The target was a helix-turn-helix domain Cro/C1-type transcriptional regulator.

Target sequence: MQSTTLFDFLYIFYYYKYIKYTKGKGGPKLFTYKPLWKLLLERDMNKQDLRKALGFGPSTIAKMGKGEYVSLEVIDKICTYFGVPVEDVIEHIPDPEENEKTTEE

Starting binder sequence: SKEREQRVLSLMLRVMKLMIKYFLTGDPEVLEELRKALRELYEVYPSPVVRRHVRLAESMESHNDDEVVVMIDVFAEESKSYLAMVLASQ

Backbone model:
């Protein structure tokens, strides 16, 4: 077995986790379009395909690509097109220093 | 084959490294190297995930951290699955 190969993968996965945490902090944004990008990738679509399918202007897609806010009307159209709930399109970003999840009974 | 498996793992590792470098730098030359590495990987490991990554990398125009993180996250899961399959076959 390629023991150096396994070690290389373990190291690169660990390194990626570290840089994702340290670099991934942006400006004062409270939500992310990561769920949408994952949905597009799994549906074999890119941002241009989405834009054309839903009739969005180039500026709307550019805003989403930069992580900027778009109207809830845009979000609604995306949810309707894919038949998915809003949490499959956007995600709220909790405070980065909070490491405890609030669990309610 | 064992030789094919080793080449697939080597290319997966190279793709991971290039995606991380692109995440850190936004360098269009790194993106072009990534596109090439993904195409090479697809030739020896033509999974639907790799095909979609080839297409995503070809269409990527501007550096957006969230898109790149998603690209890396999804590829990392495919790499873990393939690595697990190889290890289970030992």
């Amino acid at each position: 077995m390629q023991s150096t190969t396994l070690f290389d993968f373990l190291y690169i996965f660990y390194y990626y986790k570290y840089i994702k945490y340290t670099k991934g902090k942006g400006g004062p944004k409270l939500f992310t379009y990561k769920p949408l990008w994952k949905l597009l990738l799994e549906r074999d679509m890119n941002k241009q395909d989405l834009r054309k399918a839903l009739g969005f202007g180039p500026s709307t897609i550019a805003k989403m690509g930069k992580g900027e806010y778009v109207s809830l009307e845009v979000i609604d159209k995306i949810c309707t097109y894919f038949g998915v709930p809003v949490e499959d399109v956007i995600e709220h970003i909790p405070d980065p220093e909070e490491n405890e999840k609030t669990t309610e009974e | 084959s064992k030789e094919r498996e080793q080449r697939v793992l080597s290319l997966m590792l190279r793709v991971m490294k290039l995606m991380i470098k692109y995440f850190l730098t936004g360098d269009p030359e790194v993106l072009e190297e990534l596109r090439k590495a993904l195409r090479e990987l697809y030739e020896v490991y033509p999974s639907p995930v790799v095909r979609r990554h080839v297409r995503l990398a070809e269409s990527m125009e501007s550096h957006n951290d969230d898109e790149v993180v998603v690209m890396i996250d999804v590829f990392a899961e495919e790499s873990k699955s393939y690595l697990a399959m190889v290890l289970a076959s030992q």

All structures and binding effects described here were computed, and none was measured.

## Candidate 1: positions 59 and 67

Swapping binder serine 59 to leucine and glutamate 67 to isoleucine was predicted to diminish binding. Leu59 only grazed target Asn46, against which serine had rested. On helix 4, Ile67 still met target Trp37 but could not keep glutamate's salt bridge to target Lys47. Either loss could have mattered, and the starting design remained the current lead.

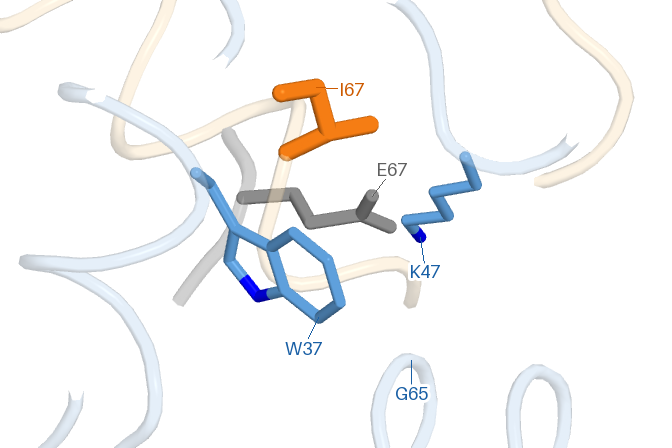
Glutamate 67 to isoleucine near target Trp37, Lys47 and Gly65, with the old side chain gray, the new one orange and target residues blue. Here and below, any dashes link polar atoms that lie close in one sampled model; only those that persist from model to model count as bonds in the text.

## Candidate 2: positions 53 and 60

Predicted affinity increased with histidine 53 to isoleucine and methionine 60 to glutamate. Position 53, on helix 3, only brushed target Leu41 before and after, and loop position 60 had no persistent partner in either form. The contacts did not explain the gain, but both swaps entered the current lead.

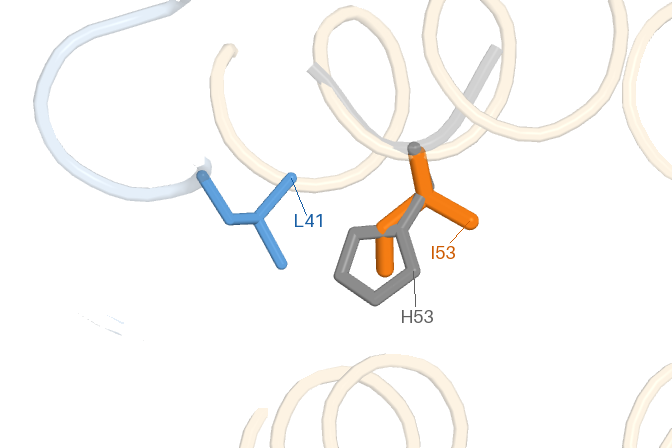
Histidine 53 to isoleucine beside target Leu41.

## Candidate 3: position 64

Changing asparagine 64 to tyrosine made predicted binding much stronger. This loop residue gave up a hydrogen bond to the backbone of target Gly65 and instead lay against target Lys47, Gly65 and Lys66. The broad ring probably covered more surface, including the nonpolar stems of the lysines. Binder helix 3 also gained contacts with target Leu41, Glu42 and Asn46. This candidate became the current lead.

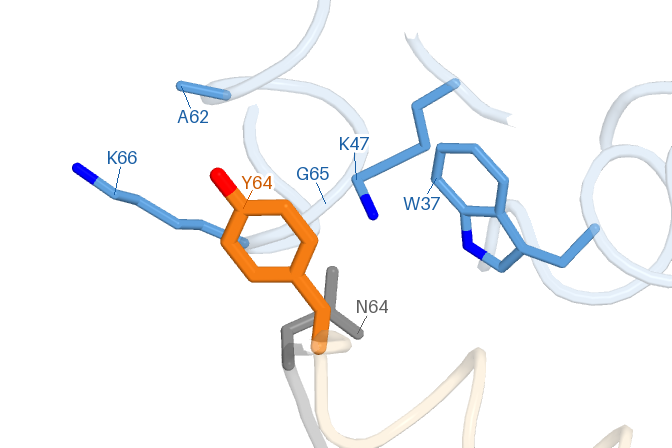
Asparagine 64 to tyrosine among target Trp37, Lys47, Ala62, Gly65 and Lys66.

## Candidate 4: position 16

Methionine 16 to valine left predicted affinity essentially unchanged. Both side chains reached from helix 1 to target Ile12 and Phe13, suggesting that a smaller nonpolar residue sufficed. The swap was not kept.

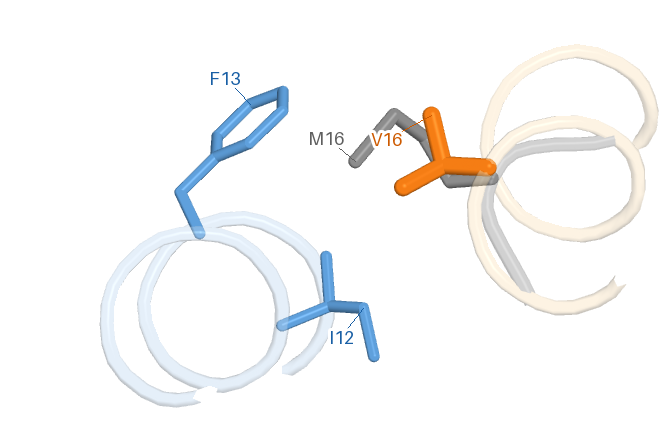
Methionine 16 to valine facing target Ile12 and Phe13.

## Candidate 5: position 5

The modelled interface deteriorated sharply with glutamate 5 to lysine. Neither residue, early in helix 1, engaged the target consistently, yet binder helix 3 lost contacts with target Leu41, Glu42 and Asn46. Reversing the charge may have acted indirectly, although no local contact accounted for it. Glu5 stayed.

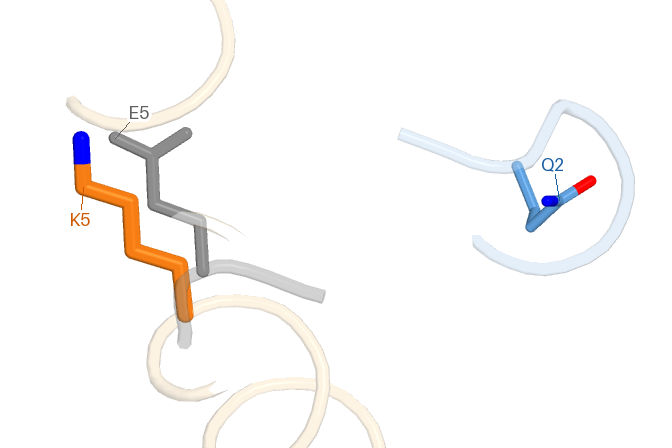
Glutamate 5 to lysine near target Gln2.

## Candidate 6: position 83

With leucine 83 changed to methionine, predicted binding was about the same. Leucine on helix 4 had touched target Phe9, and the longer, flexible methionine also reached target Met1 and Phe13. The extra contact brought no evident benefit, so the current lead stood.

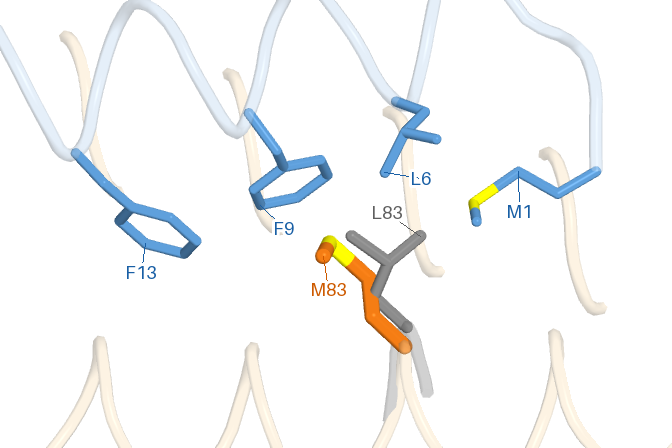
Leucine 83 to methionine among target Met1, Leu6, Phe9 and Phe13.

## Candidate 7: position 53

Isoleucine 53 to glutamate was predicted to diminish binding greatly. In the current lead, Ile53 had settled against target Leu41. Glutamate lost that contact, and binder Arg52 drew away from target Asp44. A carboxylate was probably a poor neighbor for the nonpolar leucine, and Ile53 was retained.

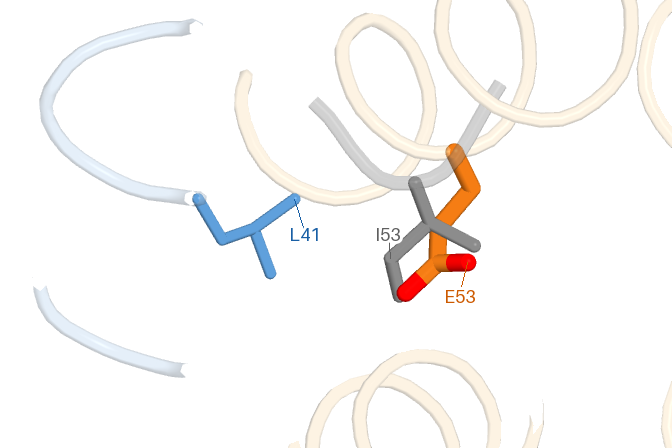
Isoleucine 53 to glutamate beside target Leu41.

## Candidate 8: positions 67 and 87

Predicted affinity decreased steeply with glutamate 67 to histidine and leucine 87 to isoleucine. His67 still touched target Trp37 and Lys47 but formed no salt bridge, while position 87 moved from skimming target Leu6 to contacting target Met1. Binder Ile53 and Leu56 also lost target Leu41. The missing charge pair was a plausible but unisolated cause, and both swaps were dropped.

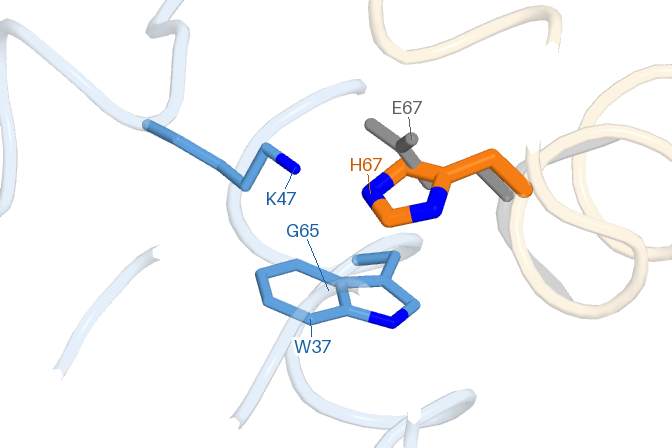
Glutamate 67 to histidine near target Trp37, Lys47 and Gly65.

## Candidate 9: positions 64 and 70

Tyrosine 64 to serine, together with valine 70 to arginine, gave far weaker predicted binding. Neither new residue held contact with the target, and the binder shifted. Serine lacked the ring's surface, while arginine put a positive charge where valine had nestled among target Lys34, Trp37 and Lys38. Either could have unseated the binder, and neither was kept.

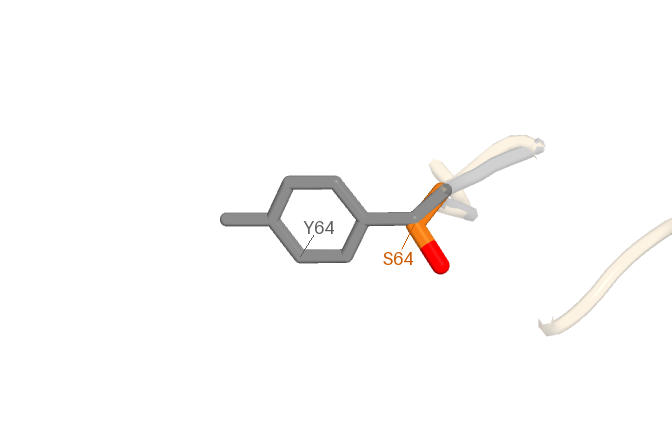
Tyrosine 64 to serine, with the old binder laid onto the new pose and no target residue close enough to draw.

## Candidate 10: positions 13 and 83

The modelled interface deteriorated after leucine 13 to phenylalanine and leucine 83 to glutamate. The binder changed position, with residue 13 keeping target Phe9 but trading target Asp8 for Thr5 and Leu6. Glu83 lost target Phe9, as did binder Leu9 and Met12. Added bulk or charge may have disturbed this largely nonpolar patch, and the current lead was unchanged.

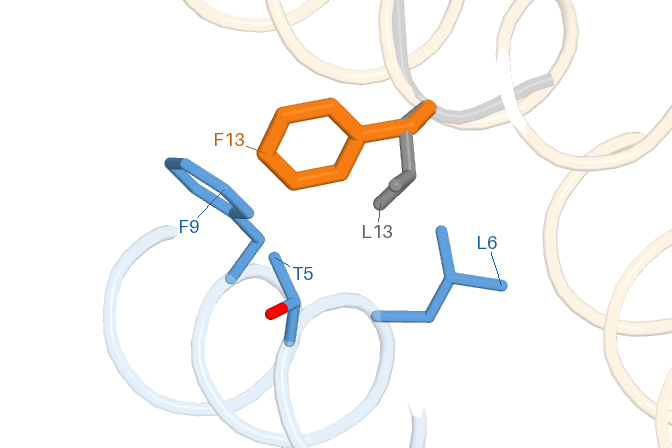
Leucine 13 to phenylalanine near target Thr5, Leu6 and Phe9, with the old binder laid onto the new pose.

## Candidate 11: positions 12 and 74

Methionine 12 to valine and valine 74 to leucine decreased predicted affinity. Each position kept its target partner, Phe9 and Leu41 respectively, but binder Ile53 lost target Leu41 and binder Arg52 lost target Glu42. The larger Leu74 may have crowded helix 3, though its role was not separable from that of Val12. Neither swap advanced.

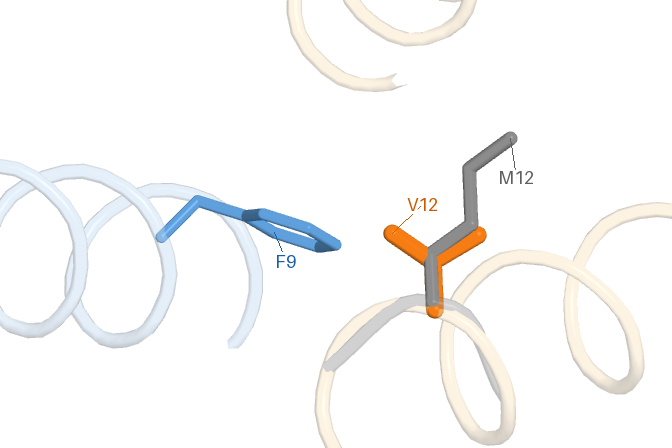
Methionine 12 to valine against target Phe9.

## Candidate 12: positions 23 and 63

Phenylalanine 23 to tyrosine and histidine 63 to phenylalanine were together predicted to boost binding. On helix 1, Tyr23 preserved the ring's contacts with target Ile19 and Lys23, and loop position 63 remained at the fringe of target Lys47. Binder Leu9, Leu83 and Leu87 gained contact with target Met1, but nothing at the swapped sites explained the improvement. The pair joined the current lead.

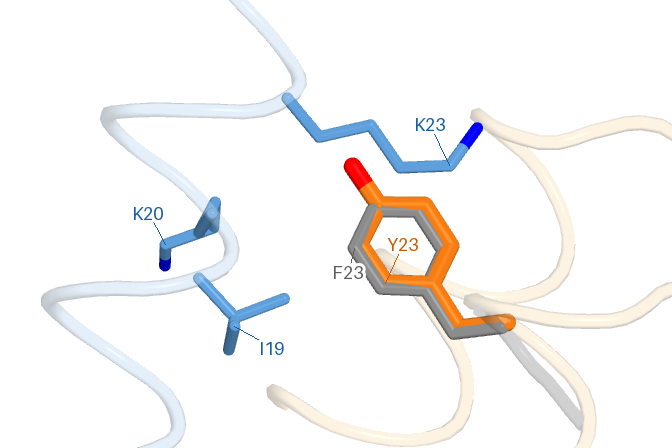
Phenylalanine 23 to tyrosine near target Ile19, Lys20 and Lys23.

## Candidate 13: positions 16 and 63

Predicted binding was much weaker with methionine 16 to phenylalanine and phenylalanine 63 to alanine. Phe16 added target Ile12 and Tyr16 to the existing contact with target Phe13, while Ala63 stayed marginal to target Lys47. Binder helix 3 lost contacts with target Leu41, Glu42 and Asn46. The rigid ring at 16 may have fitted badly, or the ring at 63 may have supported the loop. Both swaps were discarded.

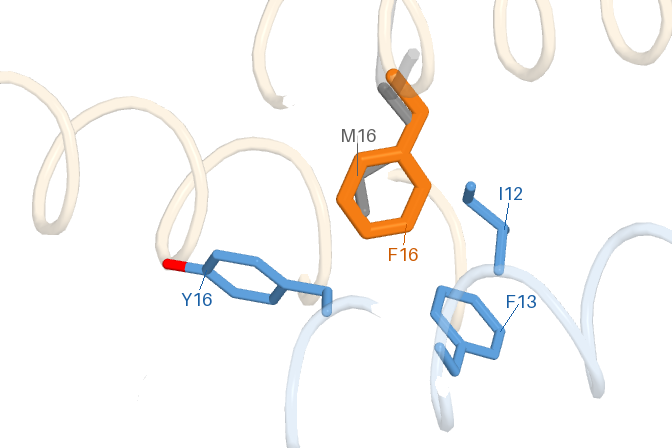
Methionine 16 to phenylalanine facing target Ile12, Phe13 and Tyr16.

## Candidate 14: positions 6 and 23

Glutamine 6 to alanine with tyrosine 23 to arginine caused a large decrease in predicted affinity. Ala6 lost glutamine's faint contacts with the target's N-terminus. Arg23 made a backbone hydrogen bond with target Lys23 but gave up the ring's packing against that residue and target Ile19. Losing the aromatic surface may have contributed, and the current lead held.

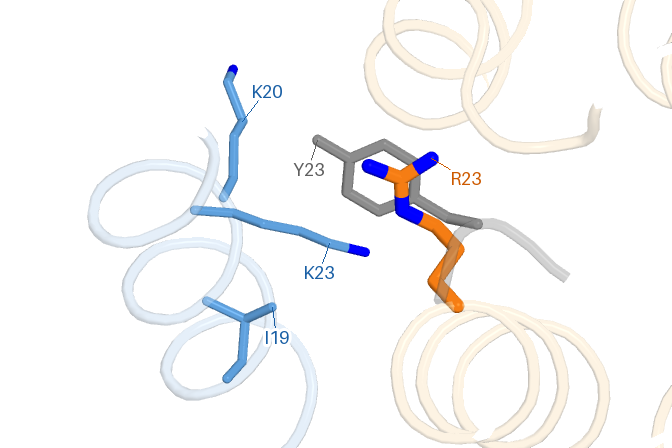
Tyrosine 23 to arginine near target Ile19, Lys20 and Lys23.

## Candidate 15: positions 20 and 67

The swaps isoleucine 20 to arginine and glutamate 67 to glutamine were predicted to diminish binding. On helix 1, Arg20 kept target Tyr15 but lost Ile12 and Tyr16. Gln67 preserved glutamate's packing, although its salt bridge to target Lys47 became a hydrogen bond. Reduced nonpolar contact and the lost charge pair were both credible causes, and neither swap was adopted.

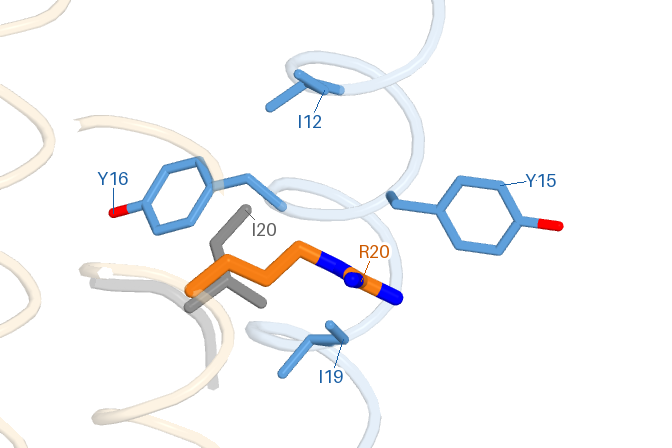
Isoleucine 20 to arginine among target Ile12, Tyr15, Tyr16 and Ile19.

## Candidate 16: positions 74 and 83

Predicted affinity hardly moved with valine 74 to serine and leucine 83 to isoleucine. Ser74 largely withdrew from target Leu41, while Ile83 kept target Met1 and Phe9 and added Phe13. Both swaps may have been tolerated, or their effects may have cancelled. The current lead was retained.

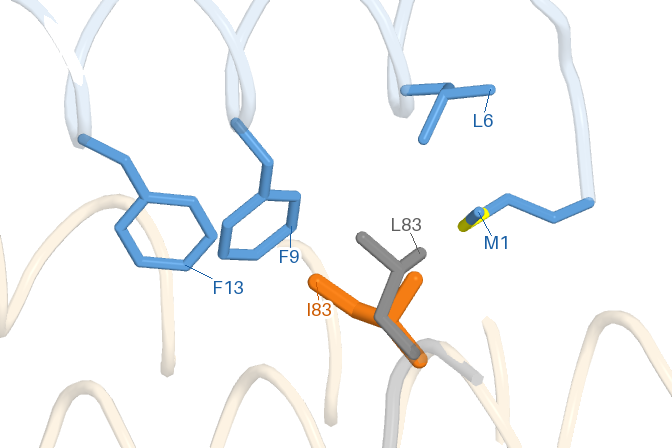
Leucine 83 to isoleucine among target Met1, Leu6, Phe9 and Phe13.

## Candidate 17: position 67

Glutamate 67 to aspartate made predicted binding far weaker. The salt bridge to target Lys47 survived, but the shorter side chain no longer lay along target Trp37 and Lys47. Binder Leu56, Ser59 and Glu60 also lost contacts with target Asn46. Charge alone was apparently insufficient without glutamate's reach, and Glu67 stayed.

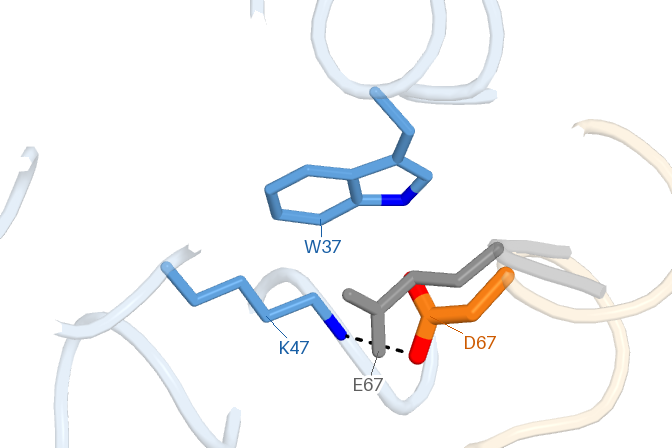
Glutamate 67 to aspartate near target Trp37 and Lys47.

## Final design

Candidate 12 was the best overall, with a confidently modelled interface and much stronger predicted binding than the starting design. It carried Tyr23, Ile53, Glu60, Phe63 and Tyr64. In this complex, Glu60 formed a salt bridge with target Lys47.

Final binder sequence: SKEREQRVLSLMLRVMKLMIKYYLTGDPEVLEELRKALRELYEVYPSPVVRRIVRLAESEESFYDDEVVVMIDVFAEESKSYLAMVLASQ

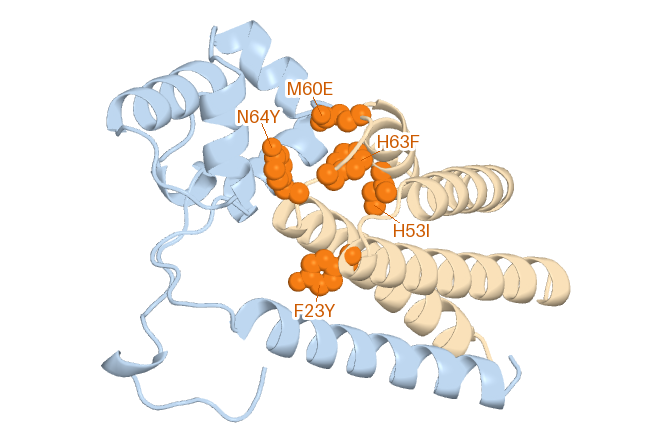
The final complex, with the target pale blue, the binder pale orange and side chains that differ from the start as orange spheres.

## What the predictions favored

The clearest preferences lay around target Trp37, Leu41 and Lys47. The predictions favored tyrosine at binder position 64, a nonpolar residue at 53, and glutamate at 67, which combined charge with reach. Binder Val70 sat against target Trp37, and the untested Arg51, Arg55, Asp65 and Asp73 supplied salt bridges to target Asp44, Lys23 and Lys20.

Along the target's nonpolar stretch from Phe9 to Ile19, the predictions favored medium-sized hydrophobic residues at binder positions 13, 16, 20 and 83 and an aromatic ring at 23, although much of that evidence came from paired swaps. Modest nonpolar changes at 16 and 83 were tolerated.

Single swaps argued against lysine at binder position 5, glutamate at 53 and aspartate at 67. Paired swaps cautioned, less firmly, against removing the charge at 67, adding charge at 20, 23, 70 or 83, and adding bulk at 13, 16 or 74.